User: How does a small protein grip a site made mostly of loops, where exposed backbone and polar groups lie among greasy side chains? My target is the intracellular proteinase inhibitor BsuPI domain-containing protein from Terriglobus albidus, and my binder has 88 residues.

Target sequence: MRTWAVASFFALLSCAEAFAQVSATFYLDKDVIQSGQRAILHFKVTNLGSSPYMLNTTGLPNQPFCSGYSFKVLRQPSSASNQNGALANTCVINGQFHHVSIAPGATYVQDIDLSLYLDLQVRGEYVIEVSHRPIPWSGGAHDPANAKADLSLRVE

Starting binder: SPPDAVVEFEVDGRPVRIEIFDLGDDDYVLIMFVDGETYYIWMRLTREQPESTVEVQGLEVTLRKLSEKDFRLRVAGPEEVRVFRLRL

Predicted starting complex, target first:
């Protein structure tokens, strides 16, 4: 019985079969930037359901993994150092969860500055895998906000 | 669901409890109780990146996937280190 509170938290994530219908896509603000400019990623979520959808914003902007975001450099200029994307795969929070509510039929766009997590200073061509996946705590949609894309970026 | 592993110990005189949950798809959650507070730690551990470290309240917490079900949990304070071998 001592694990009931914890079981209830994770039971909502593992036993719940209800989900909100959403459309979720990634796109870059610009596919060509100058060296030193910010690489802004947009995550566009449209609520196709009939009740409010709660998109998690916990940990943003410092810990995007807390809201389900992951980033991986699939291709970079040969002169660029290999990037360590491993830190984008962890989250630490002290009990505070944050959400935005997306009304039925409404669209929300989360802006994400990829330059906070990736080294994009070397001029050349990049391919960046971006993903959003269901998060393990309450208030999140599971499958409908699940999105993945390979995005091309040129740094001049 | 109940945790897949639980450890309770002291490090540098501080009582710590960590509950570990294997969520599938290489996702792991640690619920860490220390100094009367609760911390939620989410890690993805894969063959390519089998180890992650976070800092919680001056303690360095490392979880390493040694194999599909075998893990090493390391909790290091300024003066003491505790290491656990766990099955999830």
């Amino acid at each position: 019985m001592r694990t009931w509170a914890v079981a209830s938290f994770f039971a909502l994530l593992s036993c719940a079969e209800a989900f909100a219908q959403v459309s979720a896509t990634f796109y870059l603000d610009k596919d060509v930037i100058q060296s030193g400019q910010r690489a802004i990623l947009h995550f566009k979520v449209t609520n196709l359901g009939s009740s409010p959808y709660m998109l998690n914003t916990t940990g943003l902007p410092n810990q995007p993994f807390c809201s389900g975001y992951s980033f991986k450099v699939l291709r970079q200029p040969s002169s660029a150092s290999n990037q360590n994307g491993a830190l984008a795969n962890t989250c630490v929070i002290n009990g505070q969860f944050h959400h935005v509510s997306i009304a039925p039929g409404a669209t929300y766009v989360q802006d994400i500055d990829l330059s906070l997590y990736l080294d994009l200073q070397v001029r050349g061509e990049y391919v960046i895998e971006v993903s959003h996946r269901p998060i393990p705590w309450s208030g999140g949609a599971h499958d409908p906000a699940n999105a993945k894309a390979d995005l091309s970026l040129r740094v001049e | 669901s109940p945790p897949d592993a639980v450890v309770e110990f002291e490090v540098d005189g501080r009582p710590v409890r960590i509950e570990i949950f294997d969520l599938g798809d290489d996702d792991y959650v640690l619920i860490m109780f220390v100094d009367g507070e609760t911390y939620y730690i989410w890690m993805r551990l894969t063959r390519e990146q089998p180890e992650s470290t976070v800092e919680v309240q001056g303690l360095e917490v490392t979880l390493r996937k040694l194999s599909e079900k075998d893990f090493r949990l390391r909790v290091a304070g300024p003066e003491e280190v505790r290491v656990f071998r766990l099955r999830l």

Reply: It has to replace the hydrogen bonds those loops make with water while covering their nonpolar surface. Here the binder's fourth strand pairs through backbone hydrogen bonds with target Asn89, Cys91 and Ile93, and binder Asp27 forms a salt bridge with target Arg133. All structures and binding effects here are computed, not measured, and may be mistaken.

User: Would you keep a design with Ile20Met and Trp42Phe, or drop it?

Reply: Keep it; predicted binding improves, making this the best design so far. Binder Trp42 lies against target Phe65, Gly68 and Ile135 through Trp137. The smaller Phe retains Phe65 and Ile135 and reaches Cys91, Ile93 and Phe97, so it may fit this nonpolar patch better. Binder position 20 makes no lasting contact, though its contribution cannot be separated.

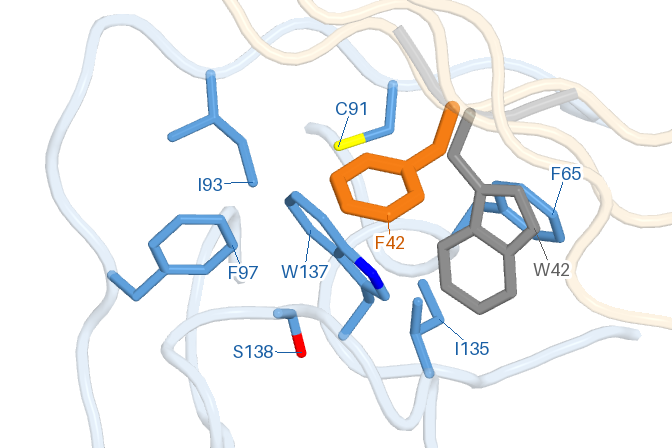
Trp42Phe, with the old side chain gray, the new one orange, and target residues including Phe65, Ile93 and Phe97 blue. Throughout, dashed lines are the polar contacts of just the one model drawn; the description keeps to bonds found in a majority of the models.

User: Do Met43Ile and Arg44Tyr improve on that?

Reply: No, the prediction is a regression. Binder position 43 touches target Thr90 either way. Tyr44 keeps the backbone pairing with target Asn89 but loses arginine's contact with Phe65 and hydrogen bond to Ser70, which may explain the decline.

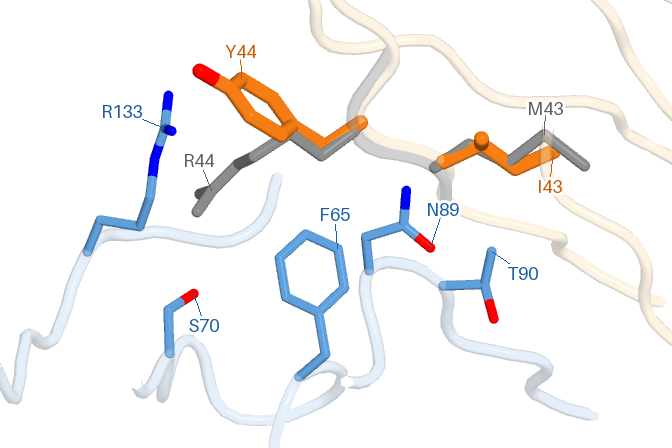
Arg44Tyr and Met43Ile near target Phe65, Ser70, Asn89 and Thr90.

User: Do Phe21Met and Phe42Asn leave binding intact?

Reply: Yes, essentially untouched in the prediction, so the best design so far stands. Binder Met21 loses target Trp137, and Asn42 retains only Phe65 and the backbone bond to Cys91. New contacts, including binder Tyr40 against target Ile93, may compensate.

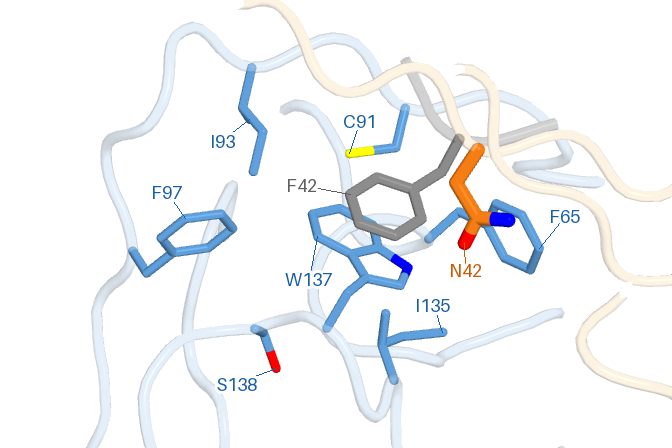
Phe42Asn among target Phe65, Cys91, Ile93 and Ile135.

User: With Leu23Ala, Asp27Pro and Phe42Asn, would the binder hold more firmly?

Reply: No, far less firmly, as modelled. Binder Ala23 no longer reaches target Trp137, Pro27 gives up the salt bridge to target Arg133, and Asn42 again sheds nonpolar contacts. Since Asn42 is tolerated in the previous design, suspicion falls on the other edits, especially as proline can disrupt a strand.

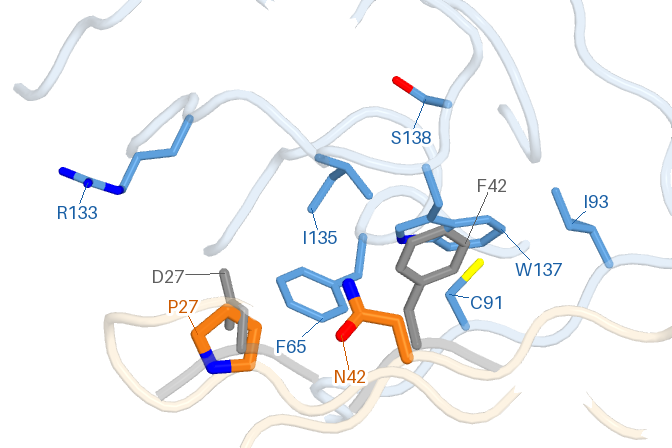
Phe42Asn and Asp27Pro near target Phe65, Cys91 and Arg133.

User: Keep or drop Gly24Ser with Phe42Ile?

Reply: Either way; predicted binding doesn't shift, and neither edit carries forward. Binder position 24 only grazes target Arg133, before and after. Ile42 still covers target Phe65, Cys91 and Ile135, suggesting that an aromatic ring is optional here.

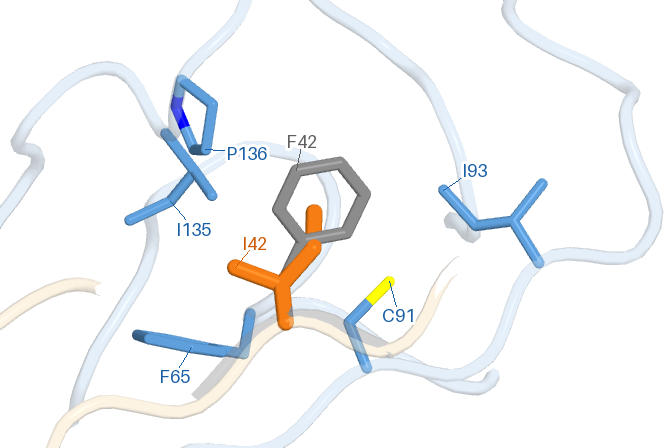
Phe42Ile near target Phe65, Cys91 and Ile135, with the old binder superimposed on the new pose.

User: Is Phe42Tyr with Arg44Leu an improvement?

Reply: No, computed binding weakens. Binder Tyr42 gains a hydrogen bond to target Arg133 but leaves Ile93 and Phe97, while Leu44 cannot hydrogen-bond to target Ser70. Binder Asp25 also loses its salt bridge to Arg133. Either edit could be responsible.

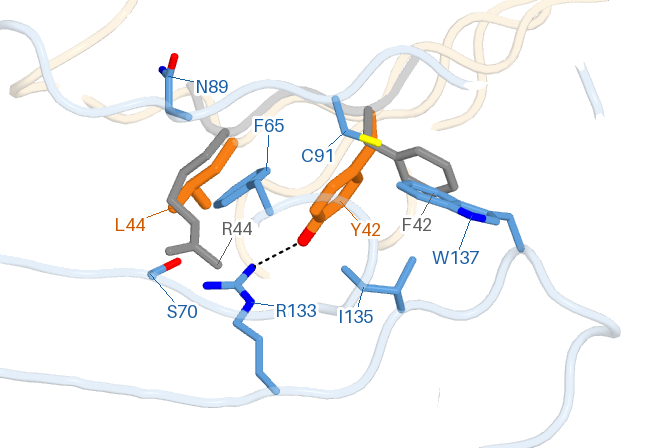
Phe42Tyr and Arg44Leu near target Phe65, Ser70 and Arg133.

User: Does binding survive Thr38Met, Phe42Val and Arg44Trp?

Reply: It is predicted to be badly impaired. Binder Met38 loses backbone hydrogen bonds to target Asn94 and Gly95, and Val42 no longer reaches target Phe65 or Ile135. Trp44 leans on target Arg133 but forfeits the Ser70 bond. The losses span the strand, so no single edit can be blamed.

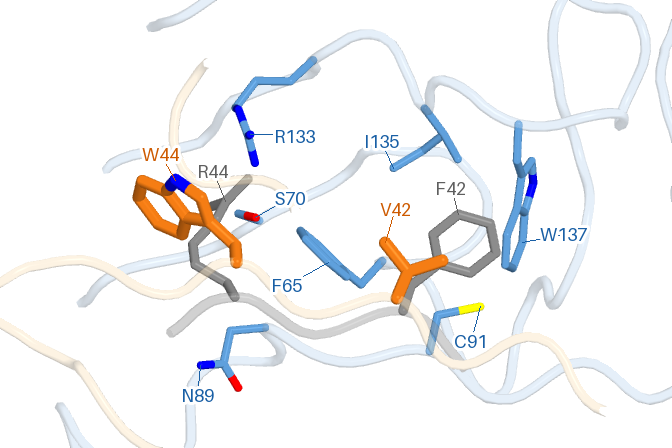
Phe42Val and Arg44Trp near target Phe65, Ser70, Cys91 and Arg133.

User: Would Thr38Ile and Ser52Ala give a firmer hold?

Reply: Yes, a firmer one is expected, and this becomes the best design so far. Binder Ile38 keeps the backbone bond to target Asn94 but not Gly95, and Ala52 loses serine's hydrogen bond to target Asn89. Binder Ile41 regains contact with target Val92, but the contacts do not really explain the gain.

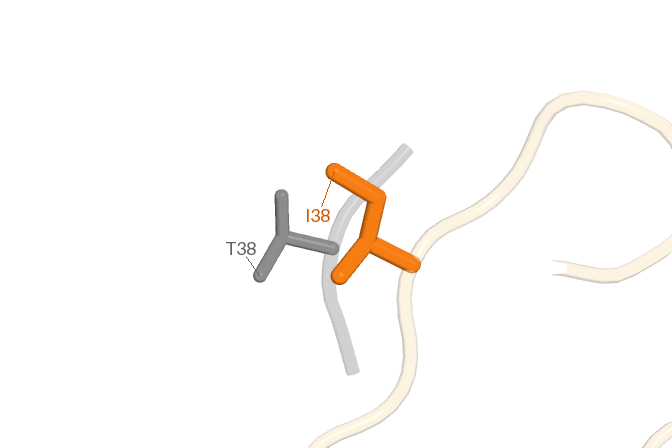
Thr38Ile, with no target residue near enough to be drawn.

User: Would you keep Asp27Gln with Phe42Tyr?

Reply: Drop it; predicted binding suffers. Neutral Gln27 cannot form the binder's salt bridge with target Arg133. Tyr42 gains target Phe65 but loses Phe97 and Trp137, and binder Phe21, Leu23 and Val29 also leave Trp137. Lost charge pairing and looser packing could both matter.

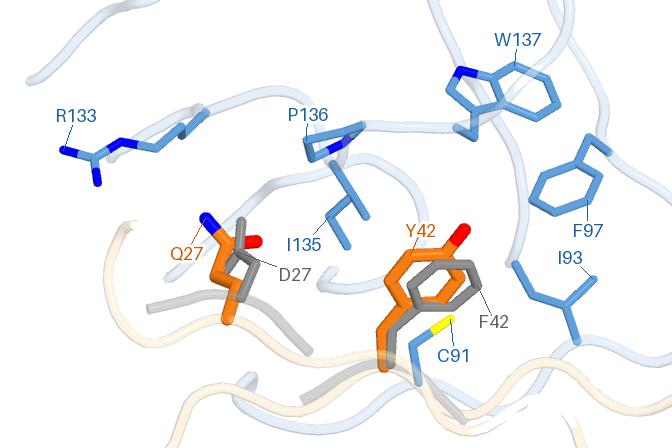
Phe42Tyr and Asp27Gln near target Phe97, Arg133 and Trp137.

User: Do Phe21His and Glu37Phe make an improvement?

Reply: No; modelled binding is neither better nor worse, so they are left behind. Binder His21 still offers target Trp137 a flat ring. Phe37 loses glutamate's hydrogen bond to target Asn94, which suggests that bond is dispensable.

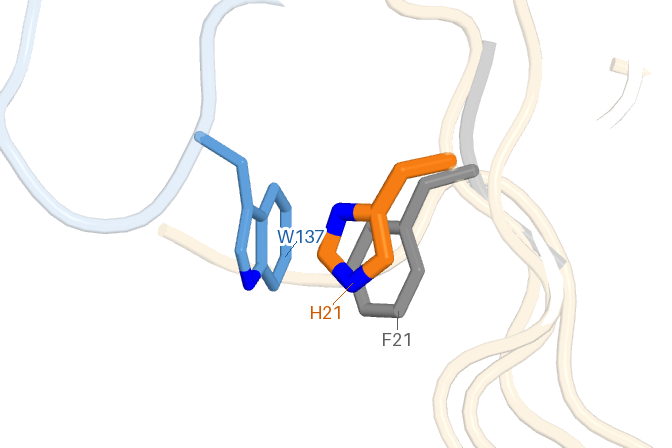
Phe21His beside target Trp137.

User: Do Ile38Leu and Arg44Glu preserve binding?

Reply: Yes, it is predicted to stay about level, and the best design so far is unchanged. Binder Leu38 keeps the backbone bond to target Asn94. Glu44 replaces a like-charge encounter with target Arg133 with a salt bridge, but binder Phe21, Val29 and Ile31 lose target Trp137, perhaps cancelling the benefit.

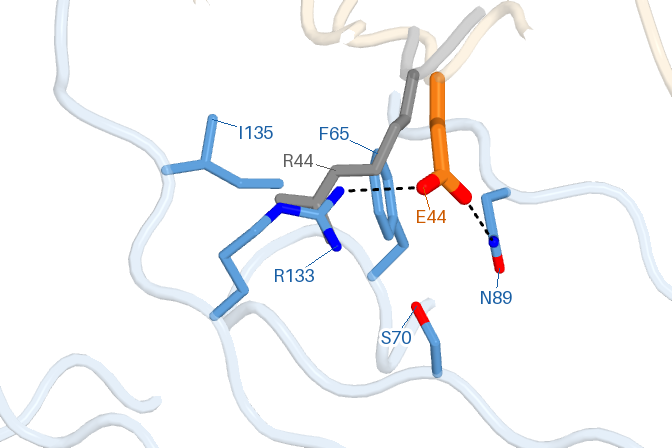
Arg44Glu near target Phe65, Asn89 and Arg133.

User: Would the grip tighten with Tyr39Asp and Phe42Trp?

Reply: No, the computed grip is much weaker. Binder Asp39 adds a hydrogen bond to target Asn94 but replaces a broad ring with a charge that is costly to shield from water. Trp42 shifts toward target Phe65 and Gly68, leaving Ile93, Phe97 and Trp137. Both may contribute.

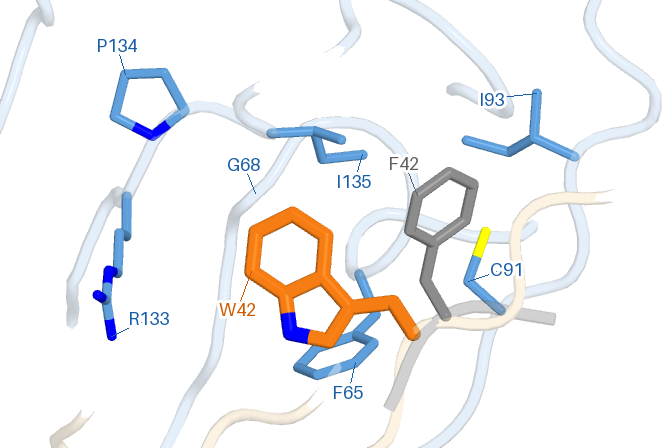
Phe42Trp near target Phe65, Gly68, Ile93 and Ile135.

User: Keep or drop Glu37Tyr with Ile41Tyr?

Reply: Drop it; predicted binding falls sharply. Binder Tyr37 loses the bond to target Asn94, and Tyr41 touches target Thr90 as well as Val92. The earlier design with Phe37 tolerates losing that bond, so the likelier problem is that bulky Tyr41 crowds the paired strand.

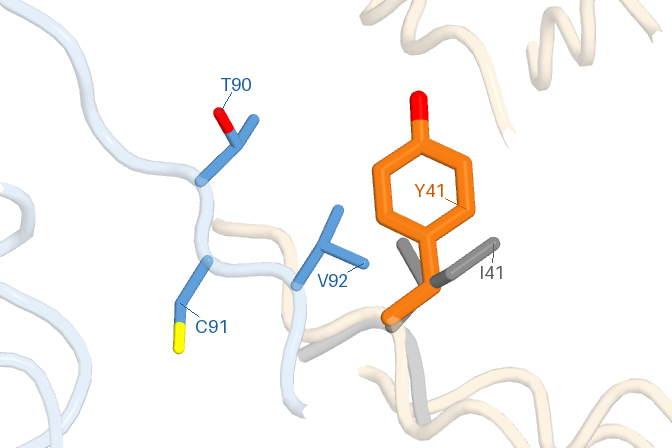
Ile41Tyr against target Thr90, Cys91 and Val92.

User: Are Phe21Glu and Phe42Met an improvement?

Reply: No, the prediction is about even, and neither is retained. Binder Glu21 loses target Trp137, apparently at little cost. Flexible, nonpolar Met42 leaves target Ile93 and Phe97 but covers Phe65, Ile135 and Trp137, which may suffice.

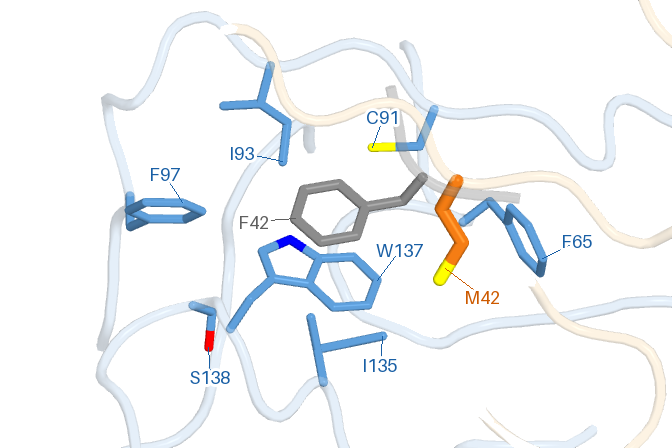
Phe42Met among target Phe65, Ile135 and Trp137.

User: Do Arg44Leu and Gln49Ser leave binding intact?

Reply: No, they are predicted to impair it. Binder Leu44 keeps target Phe65 and the backbone bonds to Asn89, and position 49 has only glancing contacts either way. Farther off, binder Phe21, Val29 and Ile31 lose target Trp137, but that also happens with Glu44, so it is an incomplete explanation.

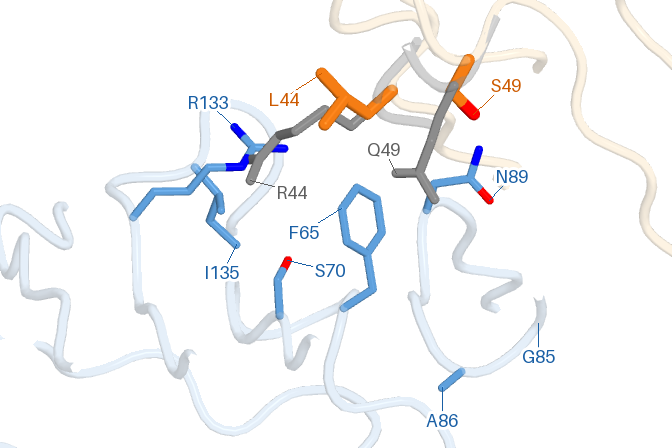
Arg44Leu and Gln49Ser near target Phe65, Gly85 and Asn89.

User: Would Phe42Trp and Val81Thr hold the target more firmly?

Reply: No, less firmly by prediction. Binder position 81 makes no lasting target contact before or after. Trp42 gains target Phe65 but again leaves Ile93 and Phe97, consistent with its larger ring fitting this patch poorly.

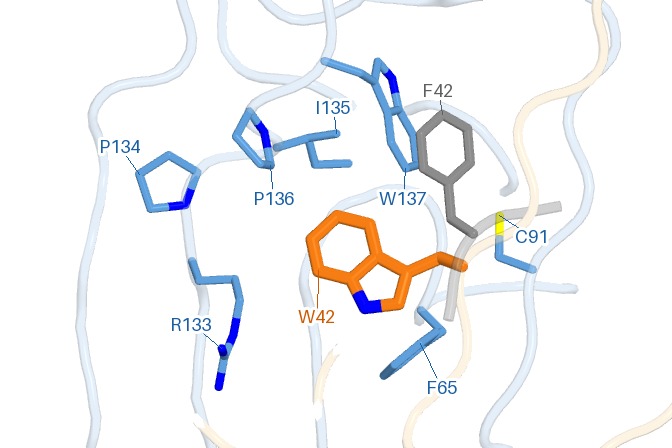
Phe42Trp near target Phe65, Cys91, Ile135 and Trp137.

User: Would you keep Tyr39Phe with Arg44Asn?

Reply: Drop it; modelled binding declines. Binder Phe39 still rests against target Asn94, and Asn44 retains target Phe65 and Asn89. Binder Phe21, Leu23 and Val29 lose target Trp137, hinting at a shifted fit, though the local contacts reveal no cause.

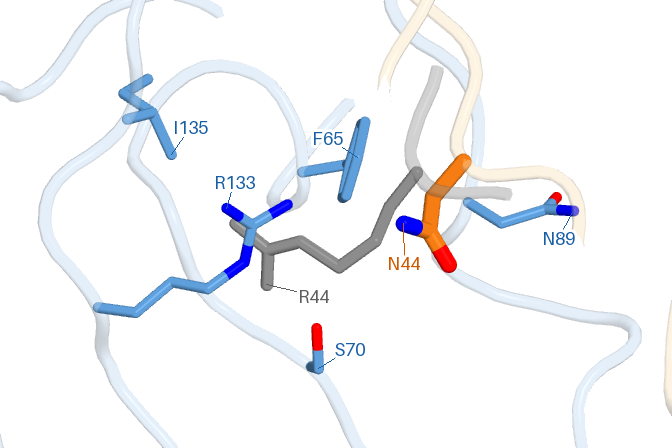
Arg44Asn near target Phe65, Asn89 and Arg133.

User: Do Leu23Phe, Ile38Tyr and Phe42Pro improve binding?

Reply: Yes, the predicted improvement is large, and all three carry forward. Binder Phe23 covers target Pro136 as well as Trp137, while Tyr38 keeps the backbone bond to target Asn94. Pro42, lacking an amide hydrogen, gives up backbone pairing with target Cys91, but it nestles against Phe65, Cys91 and Ile135 and makes a backbone hydrogen bond to Thr90. Binder Val29, Tyr39 and Tyr40 gain contacts with target Pro136, Val92 and Ile93, respectively. Broader nonpolar packing is a plausible reason, though no edit is isolated.

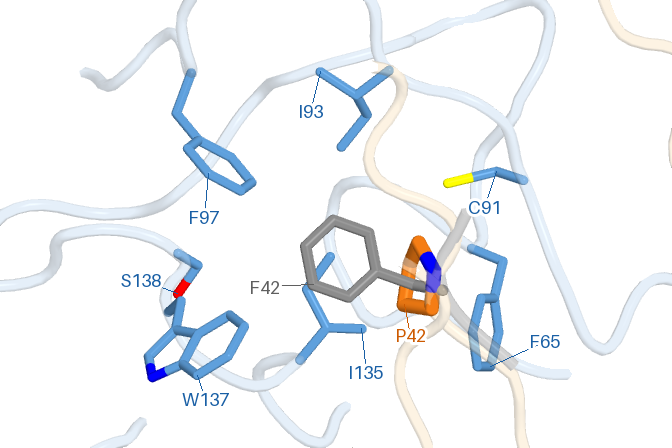
Phe42Pro among target Phe65, Cys91, Ile93 and Ile135.

User: Which design is best overall?

Reply: That last one, which has a confidently modelled interface and is predicted to bind far better than the start. It carries Ile20Met, Leu23Phe, Thr38Tyr, Trp42Pro and Ser52Ala.

Final binder: SPPDAVVEFEVDGRPVRIEMFDFGDDDYVLIMFVDGEYYYIPMRLTREQPEATVEVQGLEVTLRKLSEKDFRLRVAGPEEVRVFRLRL

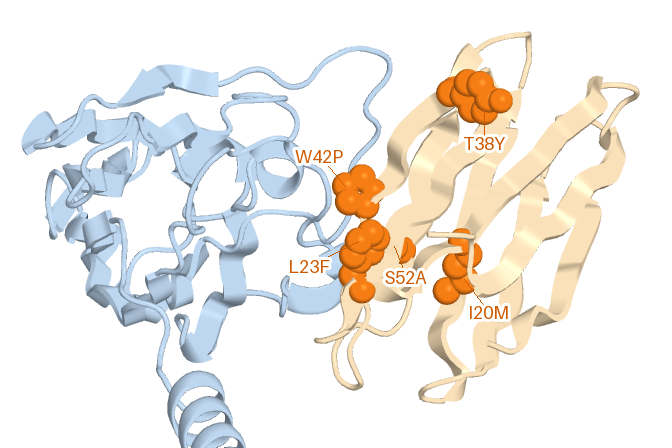
The final complex, with the target pale blue, the binder pale orange, and side chains that differ from the start as orange spheres.

User: So what does this target want from a binder?

Reply: The predictions favor a strand running along target Asn89 to Asn94, anchored by the backbone of binder positions 38, 40 and 44. Around it, they favor nonpolar side chains at binder positions 23, 29 and 31 covering target Pro136 and Trp137, Tyr39 beside target Val92 and Asn94, Tyr40 against target Ile93 and Phe97, and Asp27 paired with target Arg133.

Binder position 42 accepts varied side chains, with compact proline in the best design and phenylalanine also serving well. Position 44 fares best with arginine or glutamate, while positions 21 and 37 appear forgiving.

The predictions discourage tryptophan or tyrosine at binder position 42, uncharged replacements at 44, tyrosine at 41, aspartate at 39 and removal of Asp27. Each warning comes from combined edits, so it applies most securely to the combinations described.